Scientist: The surface our nanobody covers, on a DUF4446 domain-containing protein from the Parcubacteria group, spans strands, neighboring loops and an acidic stretch of helix.

The target is: MFNLFRKNKKEPENLEGVLKKLKILEVNLGELSRELEELKAQSRLFFKKVGFIRYNPFLGVGGDQSFSLALLDENNDGIVITSLFSREGNRVYAKTVEKGQSSYPLSEEEKQAIEKAKGS

The starting binder is: QVQLVESGGGLVQAGGSLRLSCAASGSIFEILAMGWYRQAPGKQREVVATSLSEDDLNYADSVKGRFTISRDNDKNTVDLQMNNLKPEDTADYYCRAWVELEDGQMGDYWGQGTQVTVSS

The two are predicted to dock like this:
Amino acid sequence: MFNLFRKNKKEPENLEGVLKKLKILEVNLGELSRELEELKAQSRLFFKKVGFIRYNPFLGVGGDQSFSLALLDENNDGIVITSLFSREGNRVYAKTVEKGQSSYPLSEEEKQAIEKAKGS
Amino acid sequence: QVQLVESGGGLVQAGGSLRLSCAASGSIFEILAMGWYRQAPGKQREVVATSLSEDDLNYADSVKGRFTISRDNDKNTVDLQMNNLKPEDTADYYCRAWVELEDGQMGDYWGQGTQVTVSS
């Protein structure tokens, strides 16, 4: 619900009309406040905290083509994804993260990605 | 789940040789890569040599022609033959391995380190 007021609209001419408009405004403000709180509650679960590092874990492979990517919500819950690039191919692994920690052993690079996400 | 154990460190005169060995044990499905890292007092840990496979071997410029890495996939071992040692090679040497575990997850493991001291 947006733009409830229009420029150039005539205002009500009596107290009853003003009070009716005030009631409508109060209802609309209450709706907007409720929708805002719902959006804020939902946004705590969005993966908006991102940590990304690229690296070369082995000599002789050109460029930093391996990476670790952490995607966390406001509670630091989410995932960390690692892609290991080598001449034999690419391997992709994912680990769950809960409150910035994982039940899976984390590499140094995965820990760095998580810390970057937590600071973002 | 996986343990890396280094051996072969010690004290040696400049120009001498040492052979380091690292054995991986535990719930290993496949060794993805192994390597040797070192950390001298007051310095950051640096990569020395890596093995992406038995035939894909890579070296830091500072050790090329003096050090030889070899990997035995049947024994899950990686060795570092260090020849013509110099005082600047003095450091703690660490084995690192990226391992696919029997549960399909990737593990990143480090050994405890072995000290190499090269006296002038």

Numbering runs sequentially along each chain, with no antibody scheme. How do they meet?

Colleague: Every structure and binding effect we discuss is computed, not measured. Binder Ala33, Thr50, Leu52 and Trp98 gather around target Phe58, while binder Met106 lies against target Tyr93. Salt bridges reach target Arg87, Arg91, Glu108 and Glu109. Each variant is compared with the parent sequence, the best design so far.

Scientist: Is the variant with S53A and D56Y, in CDR2, predicted to bind more tightly or more loosely?

Colleague: More loosely, the prediction says. Binder Ser53 only grazes target Glu88, but binder Asp56 forms a salt bridge with target Arg87, which tyrosine cannot replace. That may be the cost, though the variant has no reliable pose.

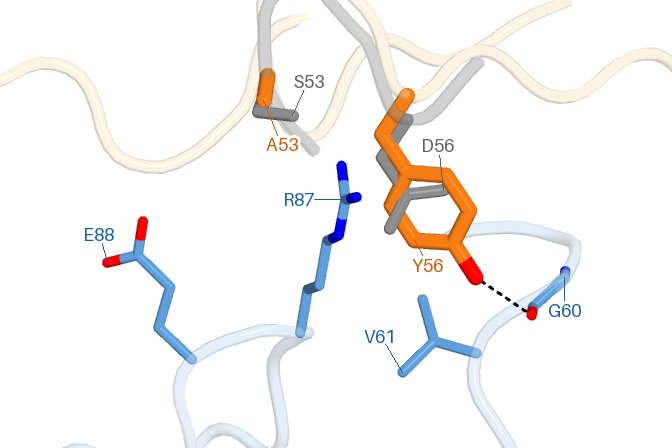
S53A and D56Y near target Arg87 and Glu88, with old side chains gray, new ones orange and target residues blue. Dashes in these pictures mark polar contacts in a single prediction; some don't hold up in repeat predictions, and the text doesn't count them.

Scientist: Do L52I and D56E strengthen predicted binding?

Colleague: No, predicted binding stays about the same, so neither is kept. Binder Ile52 still meets target Phe58 and adds Ser86. Binder Glu56 trades the salt bridge for a hydrogen bond to the backbone of target Arg87 and sits near the like-charged Glu88. Gains and losses may cancel.

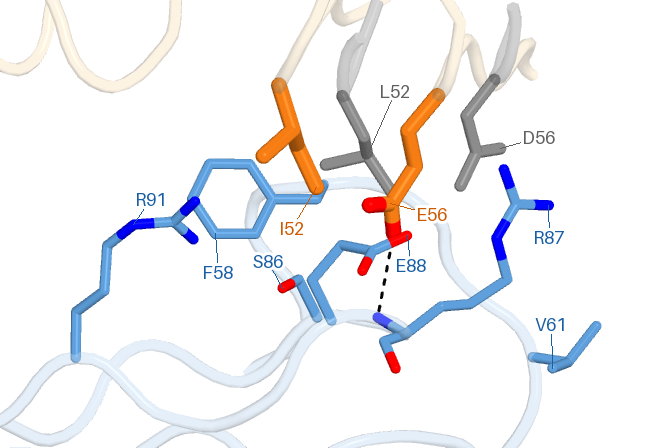
L52I and D56E with target Phe58, Ser86, Arg87 and Glu88.

Scientist: Does modelled binding get worse or better with W98I and M106F, in CDR3?

Colleague: Much worse, by prediction. Binder Trp98 covers target Pro57, Phe58 and Leu84, and binder Met106 rests on target Tyr93 while its backbone bonds to Lys95. The new contacts are uncertain, but isoleucine offers less surface than tryptophan, and phenylalanine is less pliable than methionine.

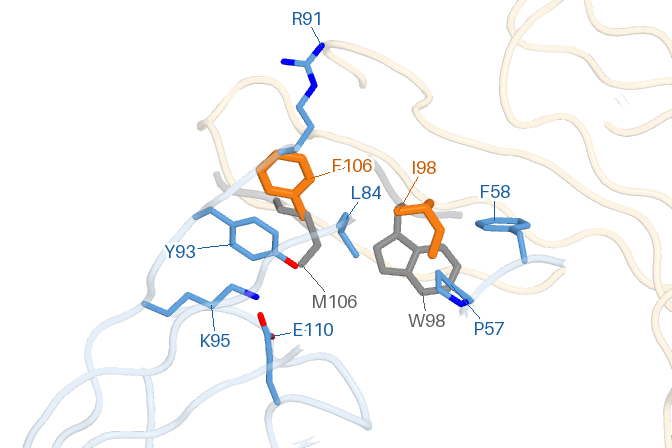
W98I and M106F with target Pro57, Phe58, Leu84 and Tyr93.

Scientist: Is the variant with L32P, T50I and M106E expected to bind less well?

Colleague: Yes, far weaker binding is predicted, with no dependable pose. Binder Leu32, in CDR1, normally touches target Arg91 and Tyr93, and binder Thr50 touches target Phe58. Proline could distort the loop, or glutamate could be a poor substitute for methionine against target Tyr93.

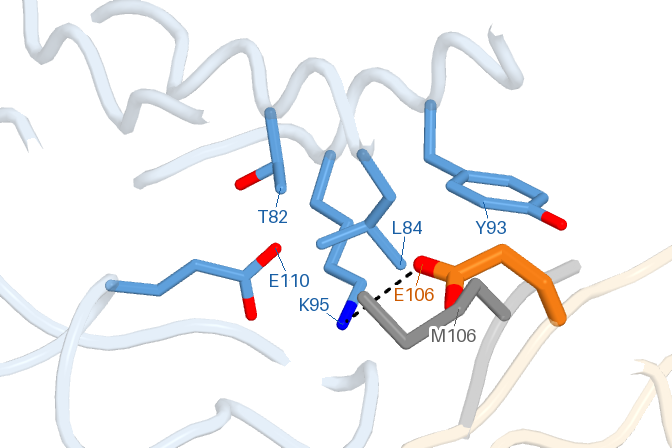
M106E with target Leu84, Tyr93 and Lys95.

Scientist: Is predicted binding tighter or looser with L32I, W98L and M106F?

Colleague: Much looser, as modelled. All three stay hydrophobic, yet the binder cannot be placed with confidence. The original contacts around target Phe58 and Tyr93 may depend on shape as well as greasiness.

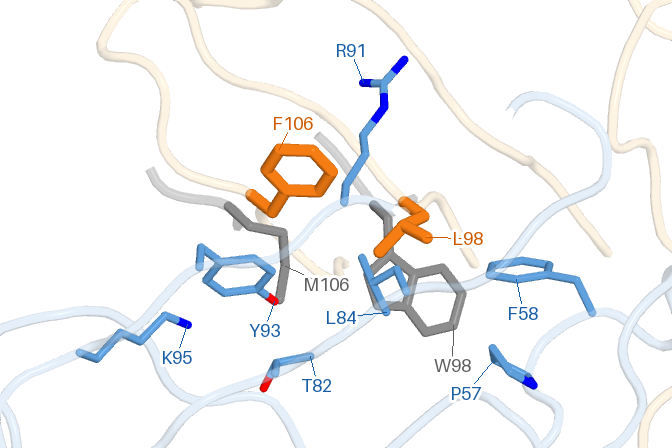
W98L and M106F with target Phe58, Leu84 and Tyr93.

Scientist: Do W98L and M106F strengthen modelled binding when paired with D55G?

Colleague: No, predicted binding gets far weaker, and the pose is unresolved. Binder Asp55 has no steady target contact to lose, so suspicion falls on the recurring CDR3 pair, without separating its members.

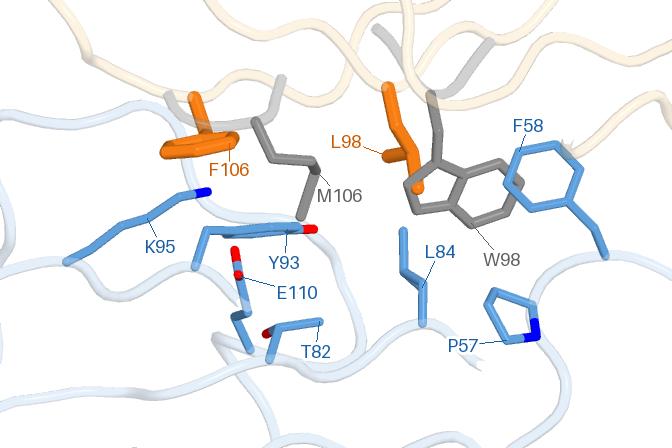
W98L and M106F with target Pro57, Phe58, Tyr93 and Lys95.

Scientist: Is computed binding worse or better with L52F, Y59F and Y109N?

Colleague: Worse, the prediction suggests. Binder Tyr59 and Tyr109 merely brush target Leu59 and Pro105, respectively, whereas binder Leu52 sits against target Phe58. A larger ring might crowd that spot, but no trustworthy pose confirms it.

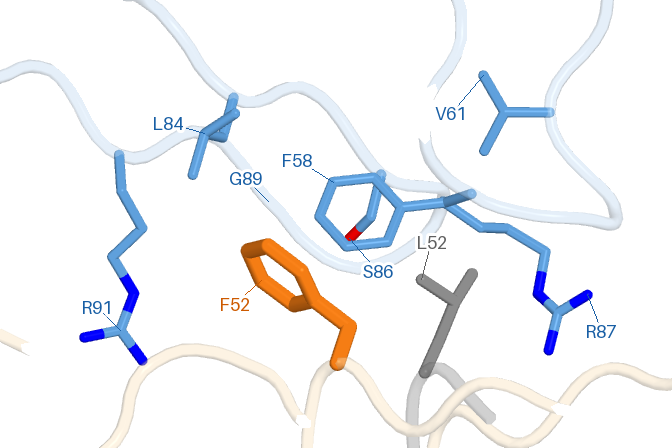
L52F with target Phe58, Leu84 and Ser86.

Scientist: Should we expect A33Y with W98L to bind less well?

Colleague: Yes, much weaker binding is predicted. Both original side chains touch target Phe58, and where their replacements settle is unclear. Adding a ring in CDR1 apparently cannot make up for removing one in CDR3.

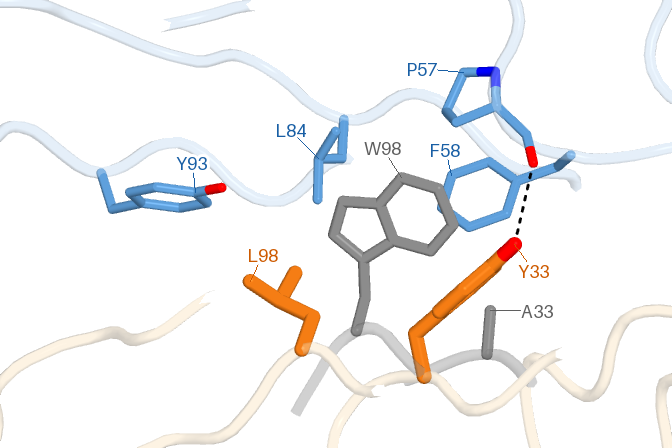
A33Y and W98L with target Pro57, Phe58 and Leu84.

Scientist: Do T50Y, D56W and R96Y make modelled binding tighter or looser?

Colleague: Far looser in the prediction, with no convincing placement. Binder Asp56 and Arg96 give up the charges that pair with target Arg87 and Glu109, while position 50 grows beside target Phe58. Lost attraction or added bulk could be responsible.

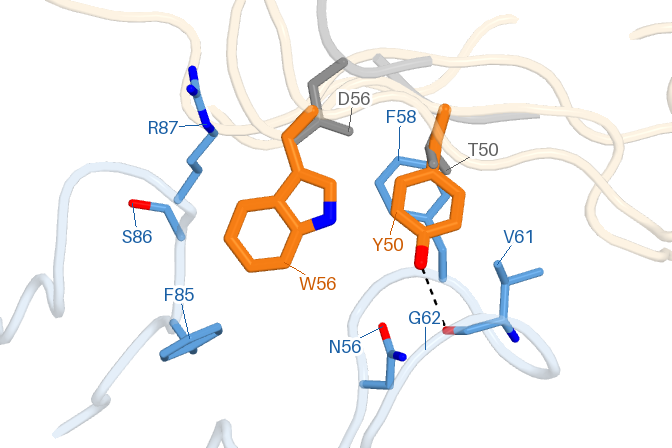
T50Y and D56W with target Phe58 and Arg87.

Scientist: Are L52M and R96S predicted to strengthen binding?

Colleague: No, computed binding gets much weaker, and no clear pose emerges. Methionine could still offer target Phe58 a hydrophobic partner, but serine cannot form binder Arg96's salt bridge to target Glu109, making R96S the likelier cause.

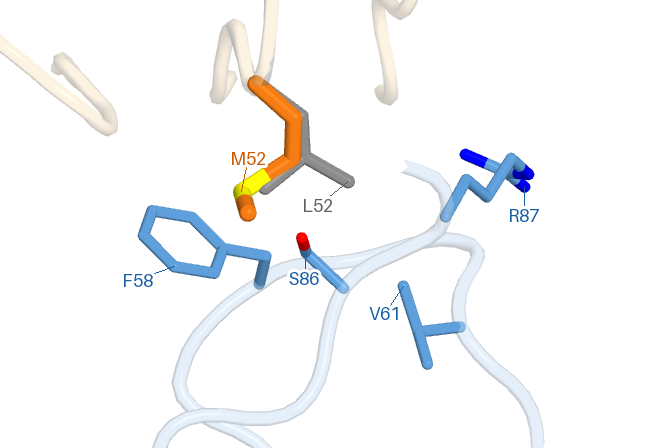
L52M, laid onto the parent's pose, with target Phe58 and Ser86.

Scientist: Does computed binding get worse or better with T50F and G107T?

Colleague: Better, by prediction, so this becomes the parent sequence. Binder Phe50 meets target Phe58 with an aromatic ring in place of a small polar side chain. Binder Thr107 rests against target Pro105 and hydrogen-bonds to its backbone, where glycine has no steady contact. Either could outweigh the contacts lost with target Tyr93 and Arg87.

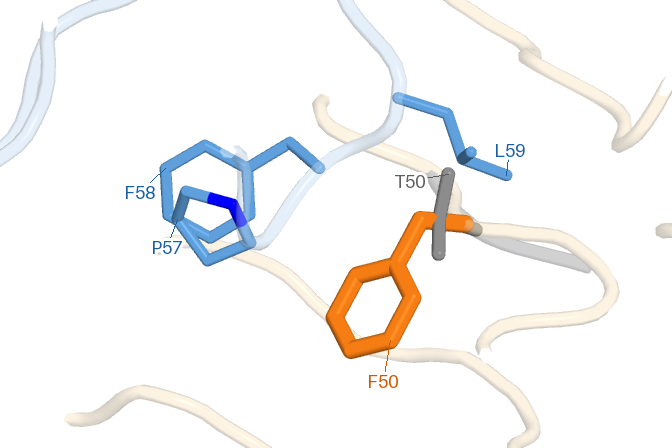
T50F with target Pro57, Phe58 and Leu59.

Scientist: Is the variant with E100D and D108E expected to bind less well?

Colleague: Yes, far weaker binding is predicted, and the geometry is uncertain. Binder Glu100 pairs with target Arg91, while binder Asp108 touches target Ser107 near Glu109. Both charges are preserved, so reach may matter: a longer acid at binder position 108 could press closer to the acidic helix.

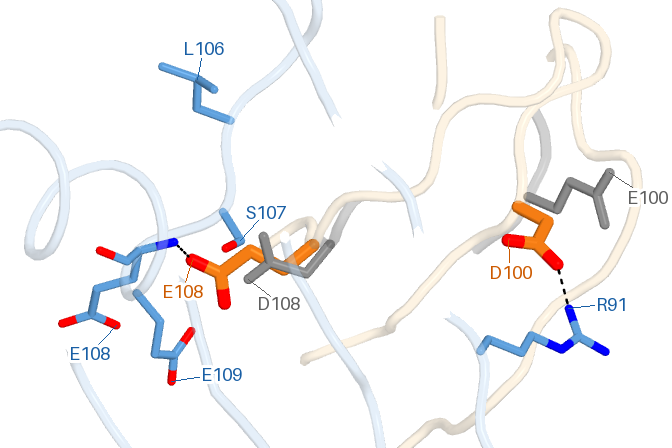
E100D and D108E with target Arg91, Ser107, Glu108 and Glu109.

Scientist: Is the variant with A33G, W98F and E100D predicted to bind more tightly or more loosely?

Colleague: More tightly, as modelled, and all three carry forward. Binder Gly33 gives up alanine's contact with target Phe58. Binder Phe98 loses target Ser107 but still covers Pro57, Phe58 and Leu84, suggesting that a smaller ring suffices. Binder Asp100 exchanges the salt bridge to target Arg91 for a hydrogen bond to Tyr93. E100D is therefore acceptable in this company, though no substitution earns sole credit.

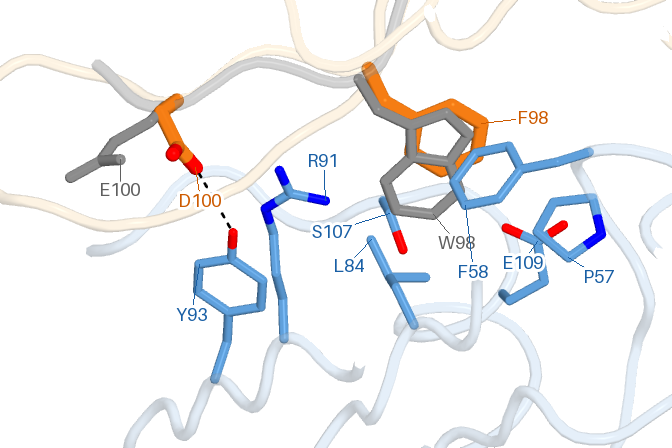
W98F and E100D with target Pro57, Phe58, Arg91 and Tyr93.

Scientist: Are L52A and Y59D expected to strengthen binding?

Colleague: Yes, they strengthen predicted binding, and both join the parent sequence. Binder Ala52 still reaches target Phe58, and binder Asp59, like the tyrosine, only skims target Leu59. Binder Phe50 gains packing with target Leu59, and binder Asp100 with target Tyr93, but several polar links disappear. The contacts don't clearly explain the gain.

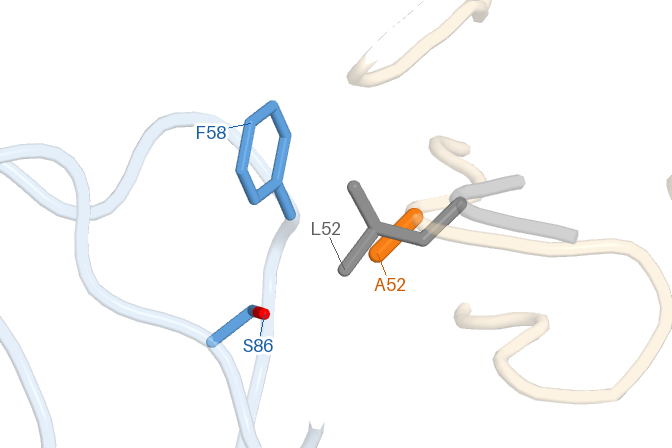
L52A with target Phe58 and Ser86.

Scientist: Is modelled binding worse or better with G33E, A52S and R96L?

Colleague: Much worse, the prediction says, without a credible pose. Binder Gly33 and Ala52 border target Phe58, where charged or polar groups may be unwelcome. Leucine also removes binder Arg96's positive charge opposite target Glu109.

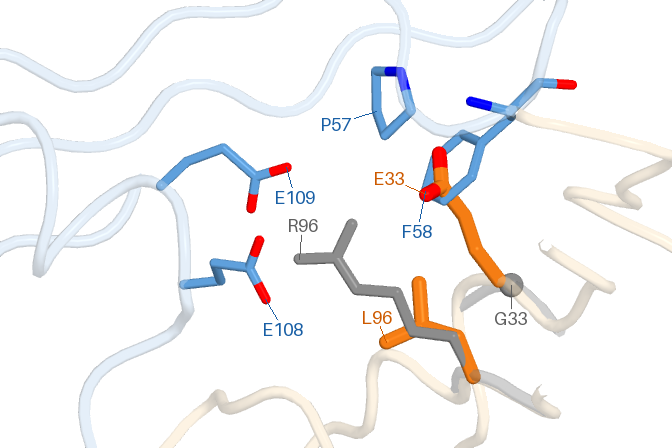
G33E and R96L, laid onto the parent's pose, with target Phe58 and Glu109.

Scientist: Should we expect F98N, L101I and G104S to weaken binding?

Colleague: Yes, much weaker binding is predicted. Binder Asn98 keeps contact with target Phe58 but loses Pro57. Binder Ile101 grazes target Pro105 as leucine does, and binder Ser104 just reaches target Tyr93. Replacing a ring with a small amide on a hydrophobic patch is the plausible cost.

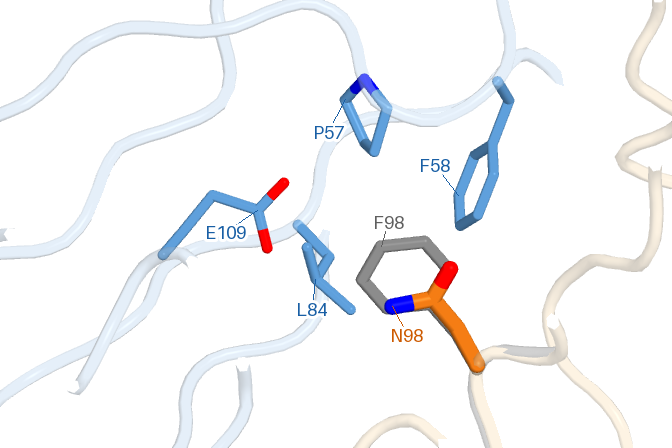
F98N with target Pro57, Phe58 and Leu84.

Scientist: Is predicted binding tighter or looser with L32G and F98L?

Colleague: Looser, as computed. Binder Leu98 also holds target Phe58 without Pro57. Binder Gly32 loses leucine's packing against target Arg91, and the links from binder Glu30 to target Arg91 and from binder Asp100 to target Tyr93 vanish too. Both substitutions may contribute.

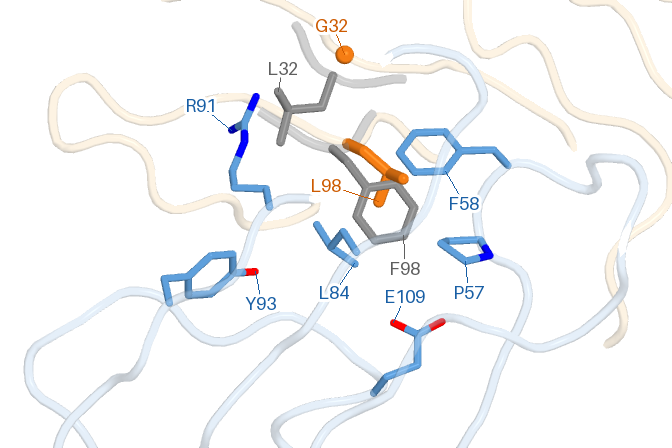
L32G and F98L with target Pro57, Phe58, Arg91 and Tyr93.

Scientist: Do N58G and T107H strengthen computed binding?

Colleague: No, predicted binding gets far weaker. Binder Asn58, in CDR2, hydrogen-bonds to the backbone of target Phe58 and leans on Leu59, whereas glycine hardly reaches either. Binder His107 retains contact with target Pro105, so the missing asparagine seems the likelier cause.

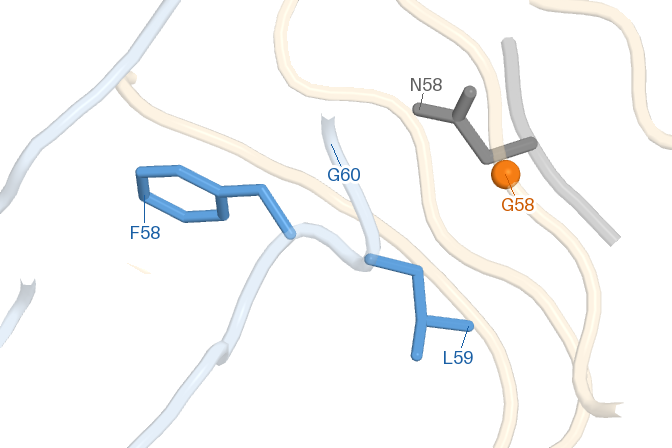
N58G with target Phe58, Leu59 and Gly60.

Scientist: Which design comes out best overall?

Colleague: The one carrying A33G, T50F, L52A, Y59D, W98F, E100D and G107T. It is predicted to bind far better than the start, with moderate confidence in its interface.

Its sequence is: QVQLVESGGGLVQAGGSLRLSCAASGSIFEILGMGWYRQAPGKQREVVAFSASEDDLNDADSVKGRFTISRDNDKNTVDLQMNNLKPEDTADYYCRAFVDLEDGQMTDYWGQGTQVTVSS

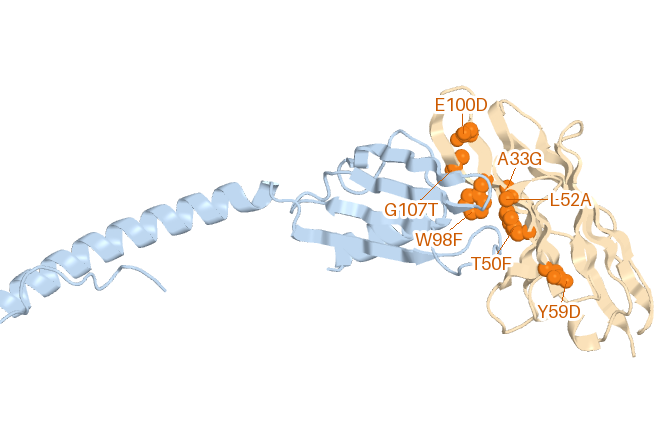
The final complex, with the target pale blue, the binder pale orange and side chains that differ from the start as orange spheres.

Scientist: What does this target want from a binder?

Colleague: The predictions favor aromatic cover for the target's Pro57, Phe58 and Leu59 loop, supplied by binder Phe50 and Phe98. Small residues fit alongside at binder positions 33 and 52, and binder Asn58 bonds to that loop's backbone. Over the strands, the predictions favor flexible, hydrophobic binder Met106 against target Thr82, Leu84 and Tyr93, with binder Leu32 and the acids Glu30 and Asp100 around target Arg91. Binder Arg96 supplies a positive charge for target Glu109, and binder Thr107 reaches target Pro105.

Because substitutions always come in groups here, these preferences are inferences. The predictions disfavor binders that lose the ring at 98, replace Arg96, Met106, Leu32 or Asn58, put a large residue at 33, or lengthen Asp108 beside the target's acidic helix.